# A nanobody against a bacterial damage-inducible protein

The surface this nanobody covers on its target, a bacterial damage-inducible protein, is mostly helical, with a stretch of strand alongside. It mixes aromatic and aliphatic side chains with lysines, aspartates and polar amides.

Target sequence: MNLYYTTQFKKDYKKIKKQNKDLNKLQDVIDILFNNIELNPKHNDHPLSGEWKGHRDCHIEPDWILIYRRTSDELILERTGSHSDLFK

Starting nanobody (VHH): EVQLVESGGGVVQPGGSLRLSCAASGFTLSIYTMSWVRQAPGKGPEWVSSISGLDGDTLYADSVKGRFTISRDNSKNTLYLQMNSLRPEDTALYYCAKEGSGYSLFDYSSQGTLVTVSS

Folding the sequences together gives this model.
């Protein structure tokens, strides 16, 4: 499986780093997803609709989400951040 | 079951080059921030270089900048340190570390690989 991330994800990630968030929480979730392991229910992983149809939302923390898409051989990271930042 | 295995150390003359390898198992290396750390005889650990998880940004200690290059190969789950223009003061045990949260810089590190620079 290959891991990709968008230009916007890179910007979001740098913002999270400046906010002193615990990056290891995000990295652990991504590693689980990359290995096709089921996320713990606490992450509330679910599909999205509308403009994000075909993508999924999971929670790193209650107001820290990861928007991603996964195919049989690719994991694509689209966005990460708060609900207000991502769904304005 | 996280394991890190370093290799590629040896004895070289001043001005020589070596490439160190760190093979990782039990986690996907490119997702996490990885570091090279060295410890010379009678000294504490010294941070050498890091490669940031996901975005791949690199940082170097001033003492090695321009001479050492950190990189990774995601298909081999392996971290590298290319060391050029080696000096006697680079003599140390080199090890890689997976950075963790909180106050621990070295959540998962192992035995290291010895680099000796002498004429």
């Amino acid at each position: 499986m290959n891991l990709y991330y968008t230009t916007q994800f890179k910007k979001d990630y740098k913002k999270i780093k400046k906010q002193n968030k615990d990056l290891n929480k995000l990295q652990d979730v991504i590693d689980i997803l990359f290995n096709n392991i089921e996320l713990n229910p606490k992450h509330n992983d679910h599909p999205l609709s509308g403009e994000w149809k075909g993508h999924r939302d999971c929670h790193i923390e209650p107001d820290w989400i990861l928007i991603y898409r996964r195919t049989s051989d690719e994991l694509i990271l689209e966005r990460t951040g708060s609900h207000s930042d991502l769904f304005k | 079951e996280v394991q890190l295995v370093e290799s590629g150390g040896g004895v070289v003359q001043p001005g020589g080059s070596l490439r160190l390898s760190c093979a990782a198992s039990g986690f996907t290396l490119s997702i996490y921030t990885m570091s090279w750390v060295r410890q010379a005889p009678g000294k504490g650990p010294e941070w050498v270089s890091s490669i940031s998880g996901l975005d791949g940004d690199t940082l170097y200690a001033d003492s090695v900048k321009g001479r050492f290059t950190i990189s990774r190969d995601n298909s081999k789950n392996t971290l590298y340190l290319q060391m050029n223009s080696l000096r006697p003061e680079d003599t140390a045990l080199y090890y890689c570390a997976k950075e963790g949260s909180g106050y621990s810089l070295f959540d998962y590190s192992s035995q290291g690989t010895l680099v000796t620079v002498s004429s």

All structures and binding outcomes here come from computation, and none has been measured. Residues are numbered sequentially along each chain, not by an antibody scheme.

At the start, the binder's first recognition loop, CDR1, lies against the target helix that includes Gln27, Asp31 and Phe34. CDR2 reaches the region around target Tyr13 and Lys17. Each trial makes one mutation in the incumbent, the best design so far.

## 1. Gly53→Lys

Q: What happens when Gly53→Lys adds a long, charged side chain to CDR2?

A: The variant ranks far worse than the starting design, which stays. Gly53 makes a backbone hydrogen bond to target Tyr13, whereas the lysine variant has no reliably predicted binding position. The loop may need glycine's small size or backbone freedom here.

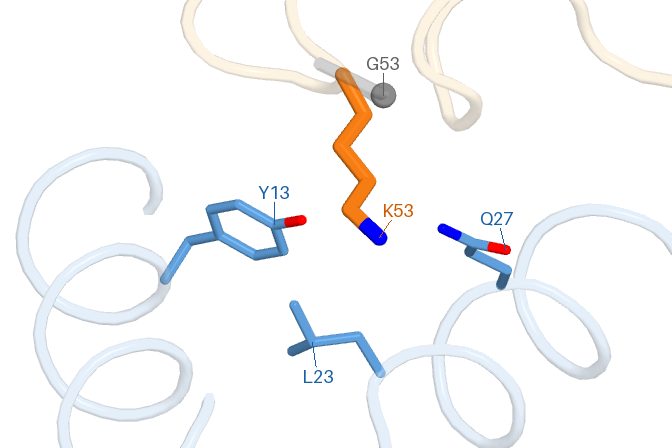
Gly53→Lys near target Tyr13, Leu23 and Gln27, with the old side chain gray, the new one orange and target residues blue. Throughout, dashed lines are the polar contacts of just the one model drawn; some don't hold up in repeat predictions, and the text doesn't count them.

## 2. Ser52→Arg

Q: How does Ser52→Arg, one position earlier, compare?

A: It scores below the incumbent and is dropped. Ser52 hydrogen-bonds to target Lys17, and with arginine the binder's placement becomes uncertain. A bulky positive group beside that lysine is a plausible cause.

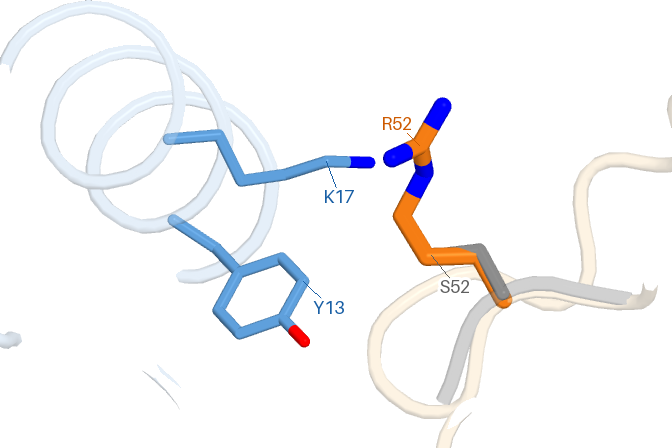
Ser52→Arg, laid onto the earlier design's pose, beside target Tyr13 and Lys17.

## 3. Lys98→Ser

Q: What does Lys98→Ser do at the base of CDR3?

A: The variant is expected to be a far weaker binder, so lysine stays. Lys98 has no consistent contact with the target, yet the serine variant yields no dependable complex. Contacts do not explain this, though the lysine may support the binder's own loops.

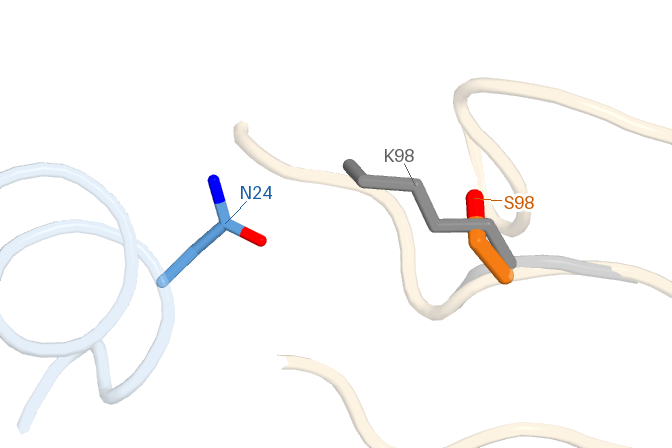
Lys98→Ser, superimposed on the earlier design's pose, with target Asn24.

## 4. Asp57→Tyr

Q: Where does Asp57→Tyr, an acid-to-aromatic exchange in CDR2, rank?

A: It ranks far worse and is set aside. Asp57 forms a salt bridge with target Lys14, which neutral tyrosine cannot do. The lost charge or the added bulk could be responsible, but the new complex is too uncertain to tell.

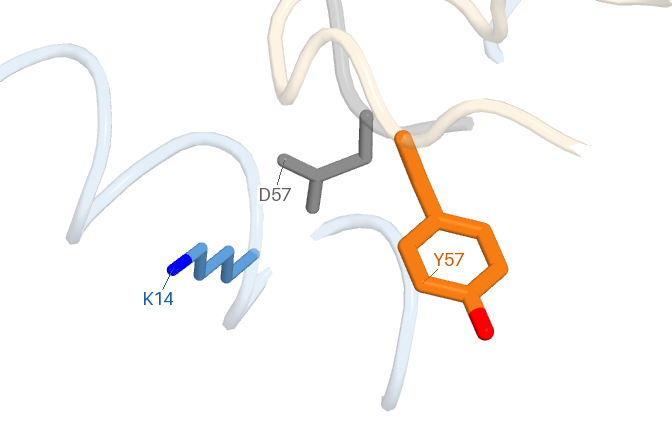
Asp57→Tyr with target Lys14.

## 5. Ser52→Asp

Q: What follows when Ser52→Asp adds a negative charge to CDR2?

A: A weaker binder is expected, and serine remains. In principle, aspartate could replace serine's hydrogen bond to target Lys17 with a salt bridge, but no clear binding arrangement emerges. Since both charges rank worse here, charge alone seems an incomplete explanation.

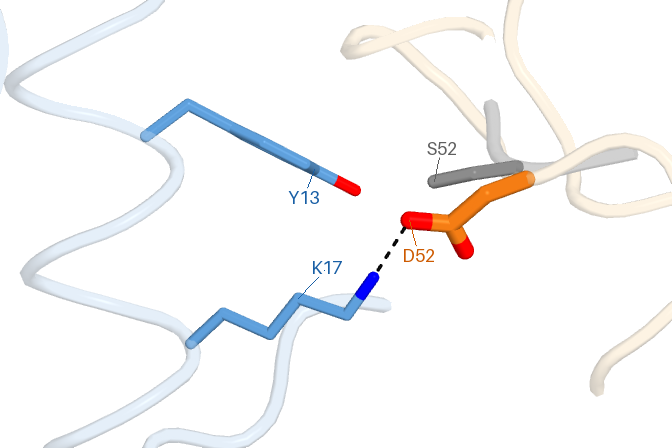
Ser52→Asp beside target Tyr13 and Lys17.

## 6. Ser52→Leu

Q: How does the hydrophobic mutation Ser52→Leu fare?

A: It scores far below the incumbent, still the starting design. Leucine's side chain cannot hydrogen-bond to target Lys17, and the variant cannot be placed with confidence. Together, the arginine, aspartate and leucine results suggest that this position suits a small, neutral, polar residue.

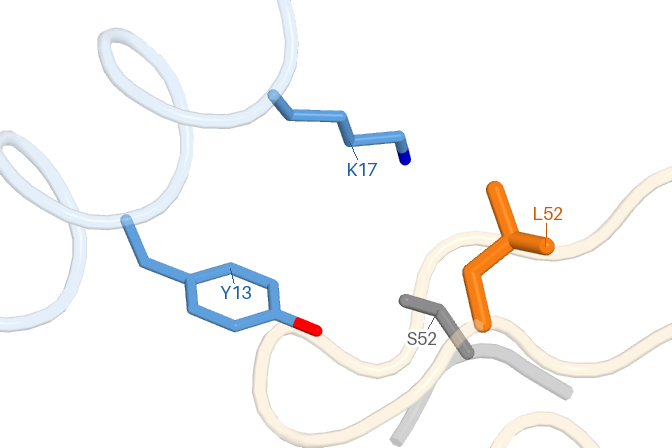
Ser52→Leu beside target Tyr13 and Lys17.

## 7. Tyr32→His

Q: What is the effect of Tyr32→His in CDR1?

A: The variant ranks better and becomes the incumbent. Like tyrosine, histidine rests against target Gln27, Asp28 and Asp31. It keeps the hydrogen bond to Asp31 but gives up the one to Asp28.

Nearby, binder Ile31 now reaches target Phe34, and binder Thr33 gains hydrogen bonds to target Gln27, while binder Ser52 loses its bond to target Lys17. The smaller ring may let CDR1 settle more closely against the helix.

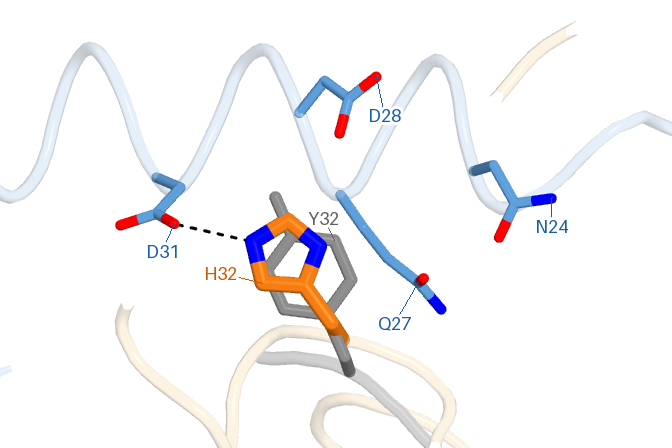
Tyr32→His among target Asn24, Gln27, Asp28 and Asp31.

## 8. Gly100→Leu

Q: What comes of Gly100→Leu in CDR3?

A: It scores about level with the incumbent and is not adopted. Either residue makes a backbone hydrogen bond to target Asn24, which may be why the side chain matters little. A new backbone bond between binder Gly102 and target Asp22 brings no evident benefit.

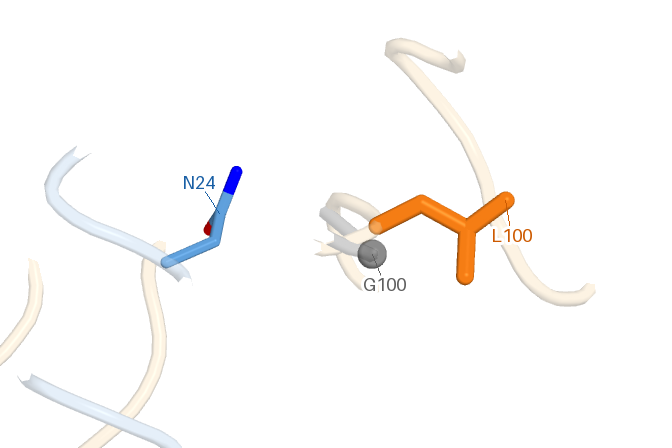
Gly100→Leu with target Asn24.

## 9. Asp55→Phe

Q: How does the design respond to Asp55→Phe in CDR2?

A: It is expected to be a stronger binder, and Phe55 is carried forward with His32. Aspartate touches target Tyr13 and forms a salt bridge with Lys17. Phenylalanine instead nestles against target Tyr5, Phe9, Lys10 and Tyr13.

Binder Thr28 also gains a hydrogen bond to target Asn35. Hydrogen bonds from binder Thr33 to target Gln27 and from binder Gly53 to target Tyr13 are lost, as is a salt bridge that binder Asp57 makes with target Lys17 in the previous incumbent. Covering the aromatic patch probably outweighs these polar losses.

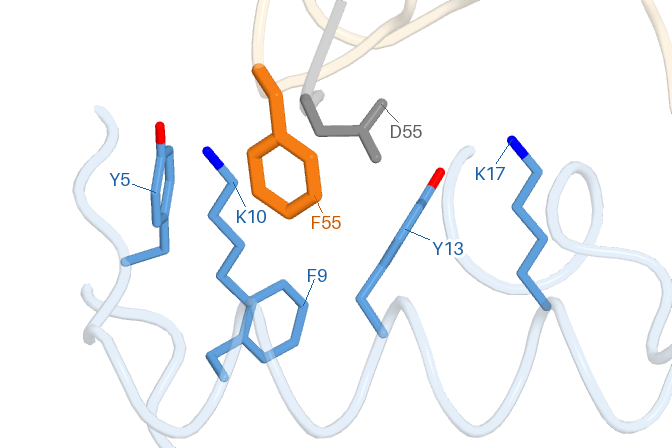
Asp55→Phe with target Tyr5, Phe9, Lys10, Tyr13 and Lys17.

## 10. Thr33→Asn

Q: What does Thr33→Asn change at the end of CDR1?

A: The variant scores above the incumbent and replaces it. Threonine by now only grazes target Gln27, while asparagine hydrogen-bonds to it. The amide reaches farther than threonine's hydroxyl and offers both a donor and an acceptor, which likely suits a glutamine partner.

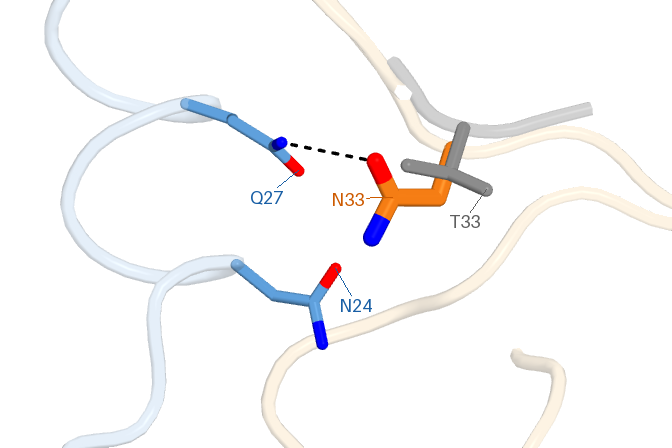
Thr33→Asn near target Asn24 and Gln27.

## 11. Leu54→Ile

Q: How does Leu54→Ile, an exchange of isomers in CDR2, rank?

A: It ranks worse, so leucine is retained. Leucine lies against target Tyr13 and Ile30, whereas isoleucine meets Leu3 and Tyr5 on the target's strand. The isomers are equal in size, so the position of the branch probably decides the fit.

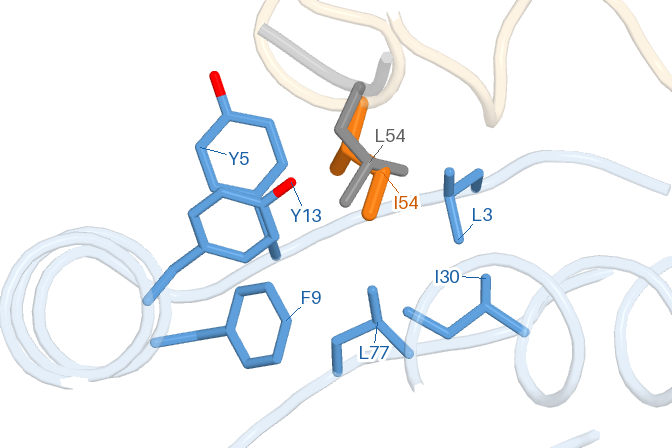
Leu54→Ile among target Leu3, Tyr5, Phe9, Tyr13, Ile30 and Leu77.

## 12. Tyr103→Gly

Q: What happens when Tyr103→Gly removes a ring from CDR3?

A: The ranking is essentially unchanged, and the incumbent stays. Neither residue makes lasting contact with the target, suggesting that the ring adds little to the interface. The backbone bond between binder Gly102 and target Asp22 appears again.

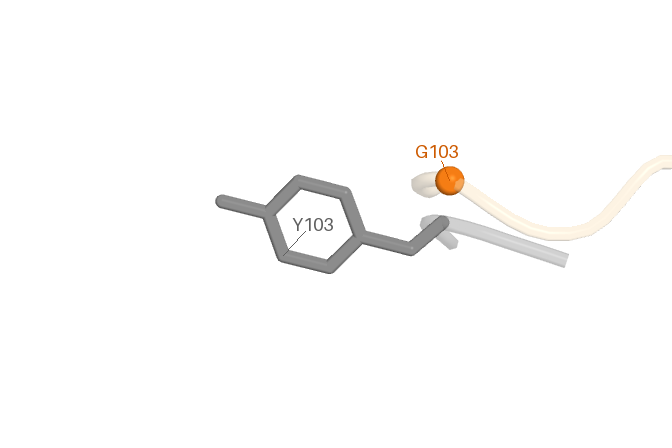
Tyr103→Gly, with no target residue close enough to be drawn.

## 13. Asn33→Arg

Q: Where does Asn33→Arg in CDR1 leave the design?

A: It is expected to be a far weaker binder, and Asn33 is kept. The hydrogen bond to target Gln27 gives way to a glancing contact, and binder Leu54 comes off target Ile30, although binder Gly102 bonds to target Asp22. Arginine may be too long for a site that asparagine fits.

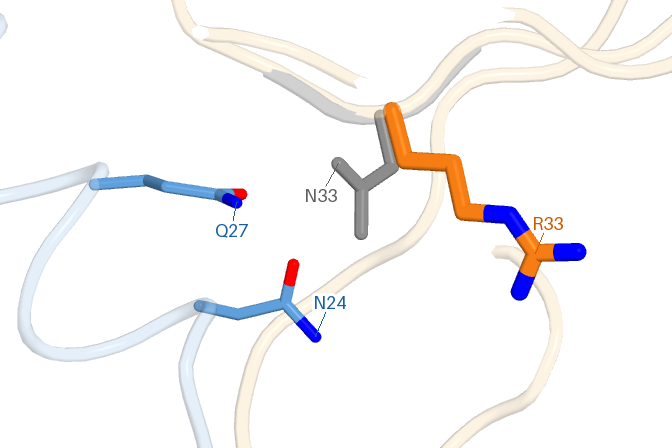
Asn33→Arg near target Asn24 and Gln27.

## 14. Phe27→Leu

Q: How does Phe27→Leu, early in CDR1, compare?

A: It scores below the incumbent and is discarded. Both residues merely brush target Asp31, but with leucine, binder Ile31 loses contact with target Leu3 and binder Leu54 with target Ile30. The phenylalanine ring may brace the loops from within.

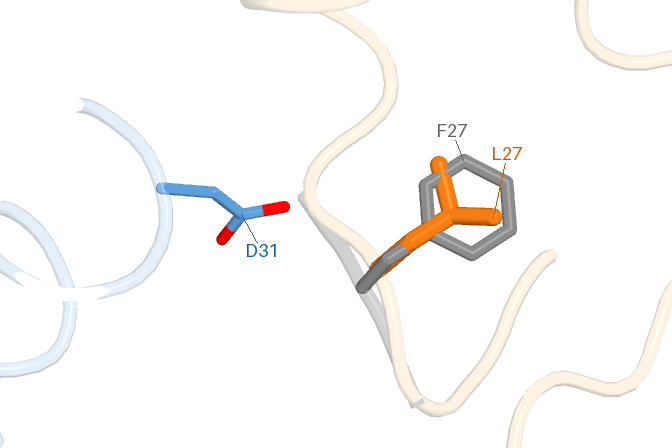
Phe27→Leu with target Asp31.

## 15. Asp57→Glu

Q: What results when Asp57→Glu lengthens an acid in CDR2?

A: The two designs rank about the same, so aspartate remains. In this incumbent Asp57 has no steady partner, and glutamate only skims target Lys10 and Lys14. Unlike tyrosine, tried in the starting design, it preserves the negative charge, which may be why it is tolerated.

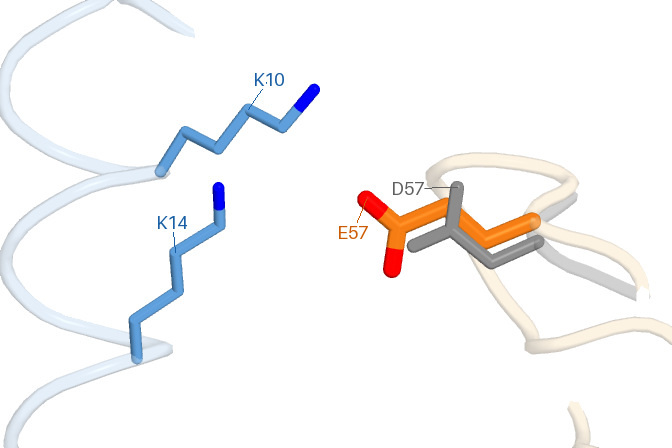
Asp57→Glu near target Lys10 and Lys14.

## 16. Thr28→Trp

Q: How does Thr28→Trp fare in CDR1?

A: It ranks far worse and is not kept. Tryptophan retains the backbone bond to target Asp31, the hydrogen bond to Asn35 and the contact with Phe34, but loses threonine's side-chain bond to Asp31. Binder Glu99 and Gly102 gain hydrogen bonds to target Asn24 and Asp22, respectively. The missing hydroxyl or the ring's bulk presumably costs more than these add.

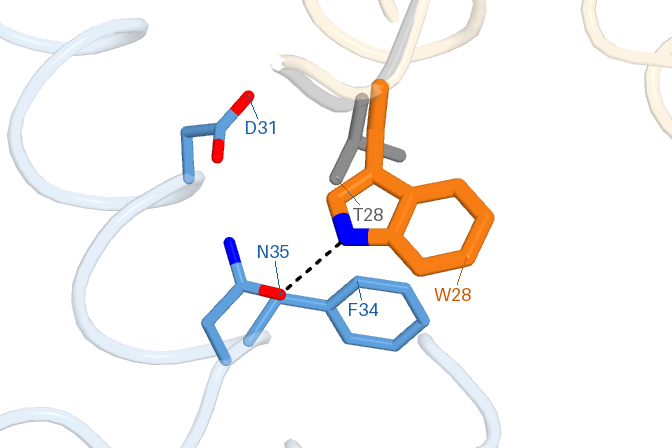
Thr28→Trp beside target Asp31, Phe34 and Asn35.

## 17. Gly53→Glu

Q: What does Gly53→Glu do in CDR2?

A: The variant scores far below the incumbent, which stands. Glycine makes only marginal contact with target Tyr13 and Gln27, and with glutamate no trustworthy complex is predicted. Lysine fares similarly in the starting design, pointing to limited room or backbone shape more than to the sign of the charge.

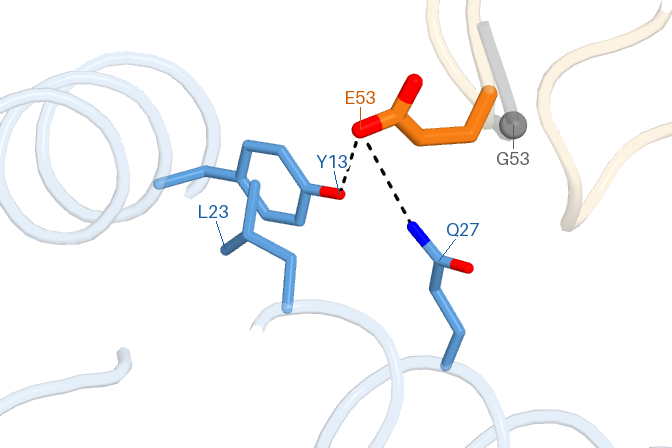
Gly53→Glu near target Tyr13, Leu23 and Gln27.

## What this target wants from a binder

The best design overall carries Tyr32→His + Thr33→Asn + Asp55→Phe. It ranks far better than the start, and its interface is predicted with confidence.

Final sequence: EVQLVESGGGVVQPGGSLRLSCAASGFTLSIHNMSWVRQAPGKGPEWVSSISGLFGDTLYADSVKGRFTISRDNSKNTLYLQMNSLRPEDTALYYCAKEGSGYSLFDYSSQGTLVTVSS

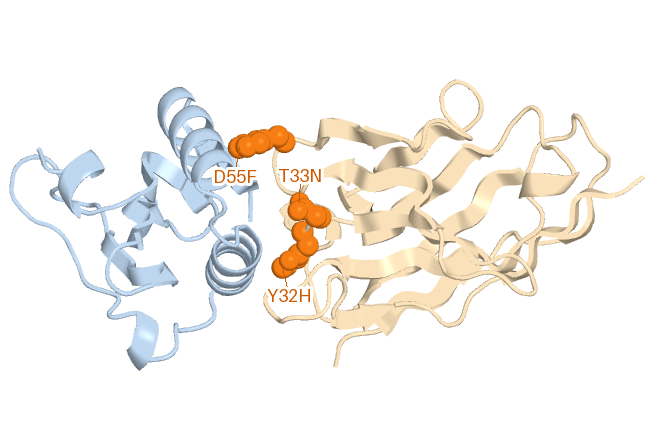
The whole final complex, with the target pale blue, the binder pale orange and side chains that differ from the start as orange spheres.

Along the helix bearing target Gln27 and Asp31, the predictions favor compact hydrogen-bonding residues in CDR1. Binder Thr28 bonds to target Asp31 and Asn35, His32 to target Asp31, and Asn33 to target Gln27. Among them, binder Ile31 supplies hydrophobic contact with target Leu3, Ile30 and Phe34.

Around target Tyr13, they favor well-fitted nonpolar side chains in CDR2: leucine at position 54 against target Tyr13 and Ile30, and phenylalanine at 55 over target Tyr5, Phe9, Lys10 and Tyr13. CDR3 appears to contribute less directly, meeting target Asn24 through Glu99 and a backbone bond at Gly100, and tolerating the mutations tried at 100 and 103.

The predictions also favor keeping binder Ser52 and Gly53 small and position 57 acidic, and avoiding bulky residues at 28 and 33. Finally, they favor retaining binder Phe27 and Lys98, since a residue that scarcely meets the target may still position those that do.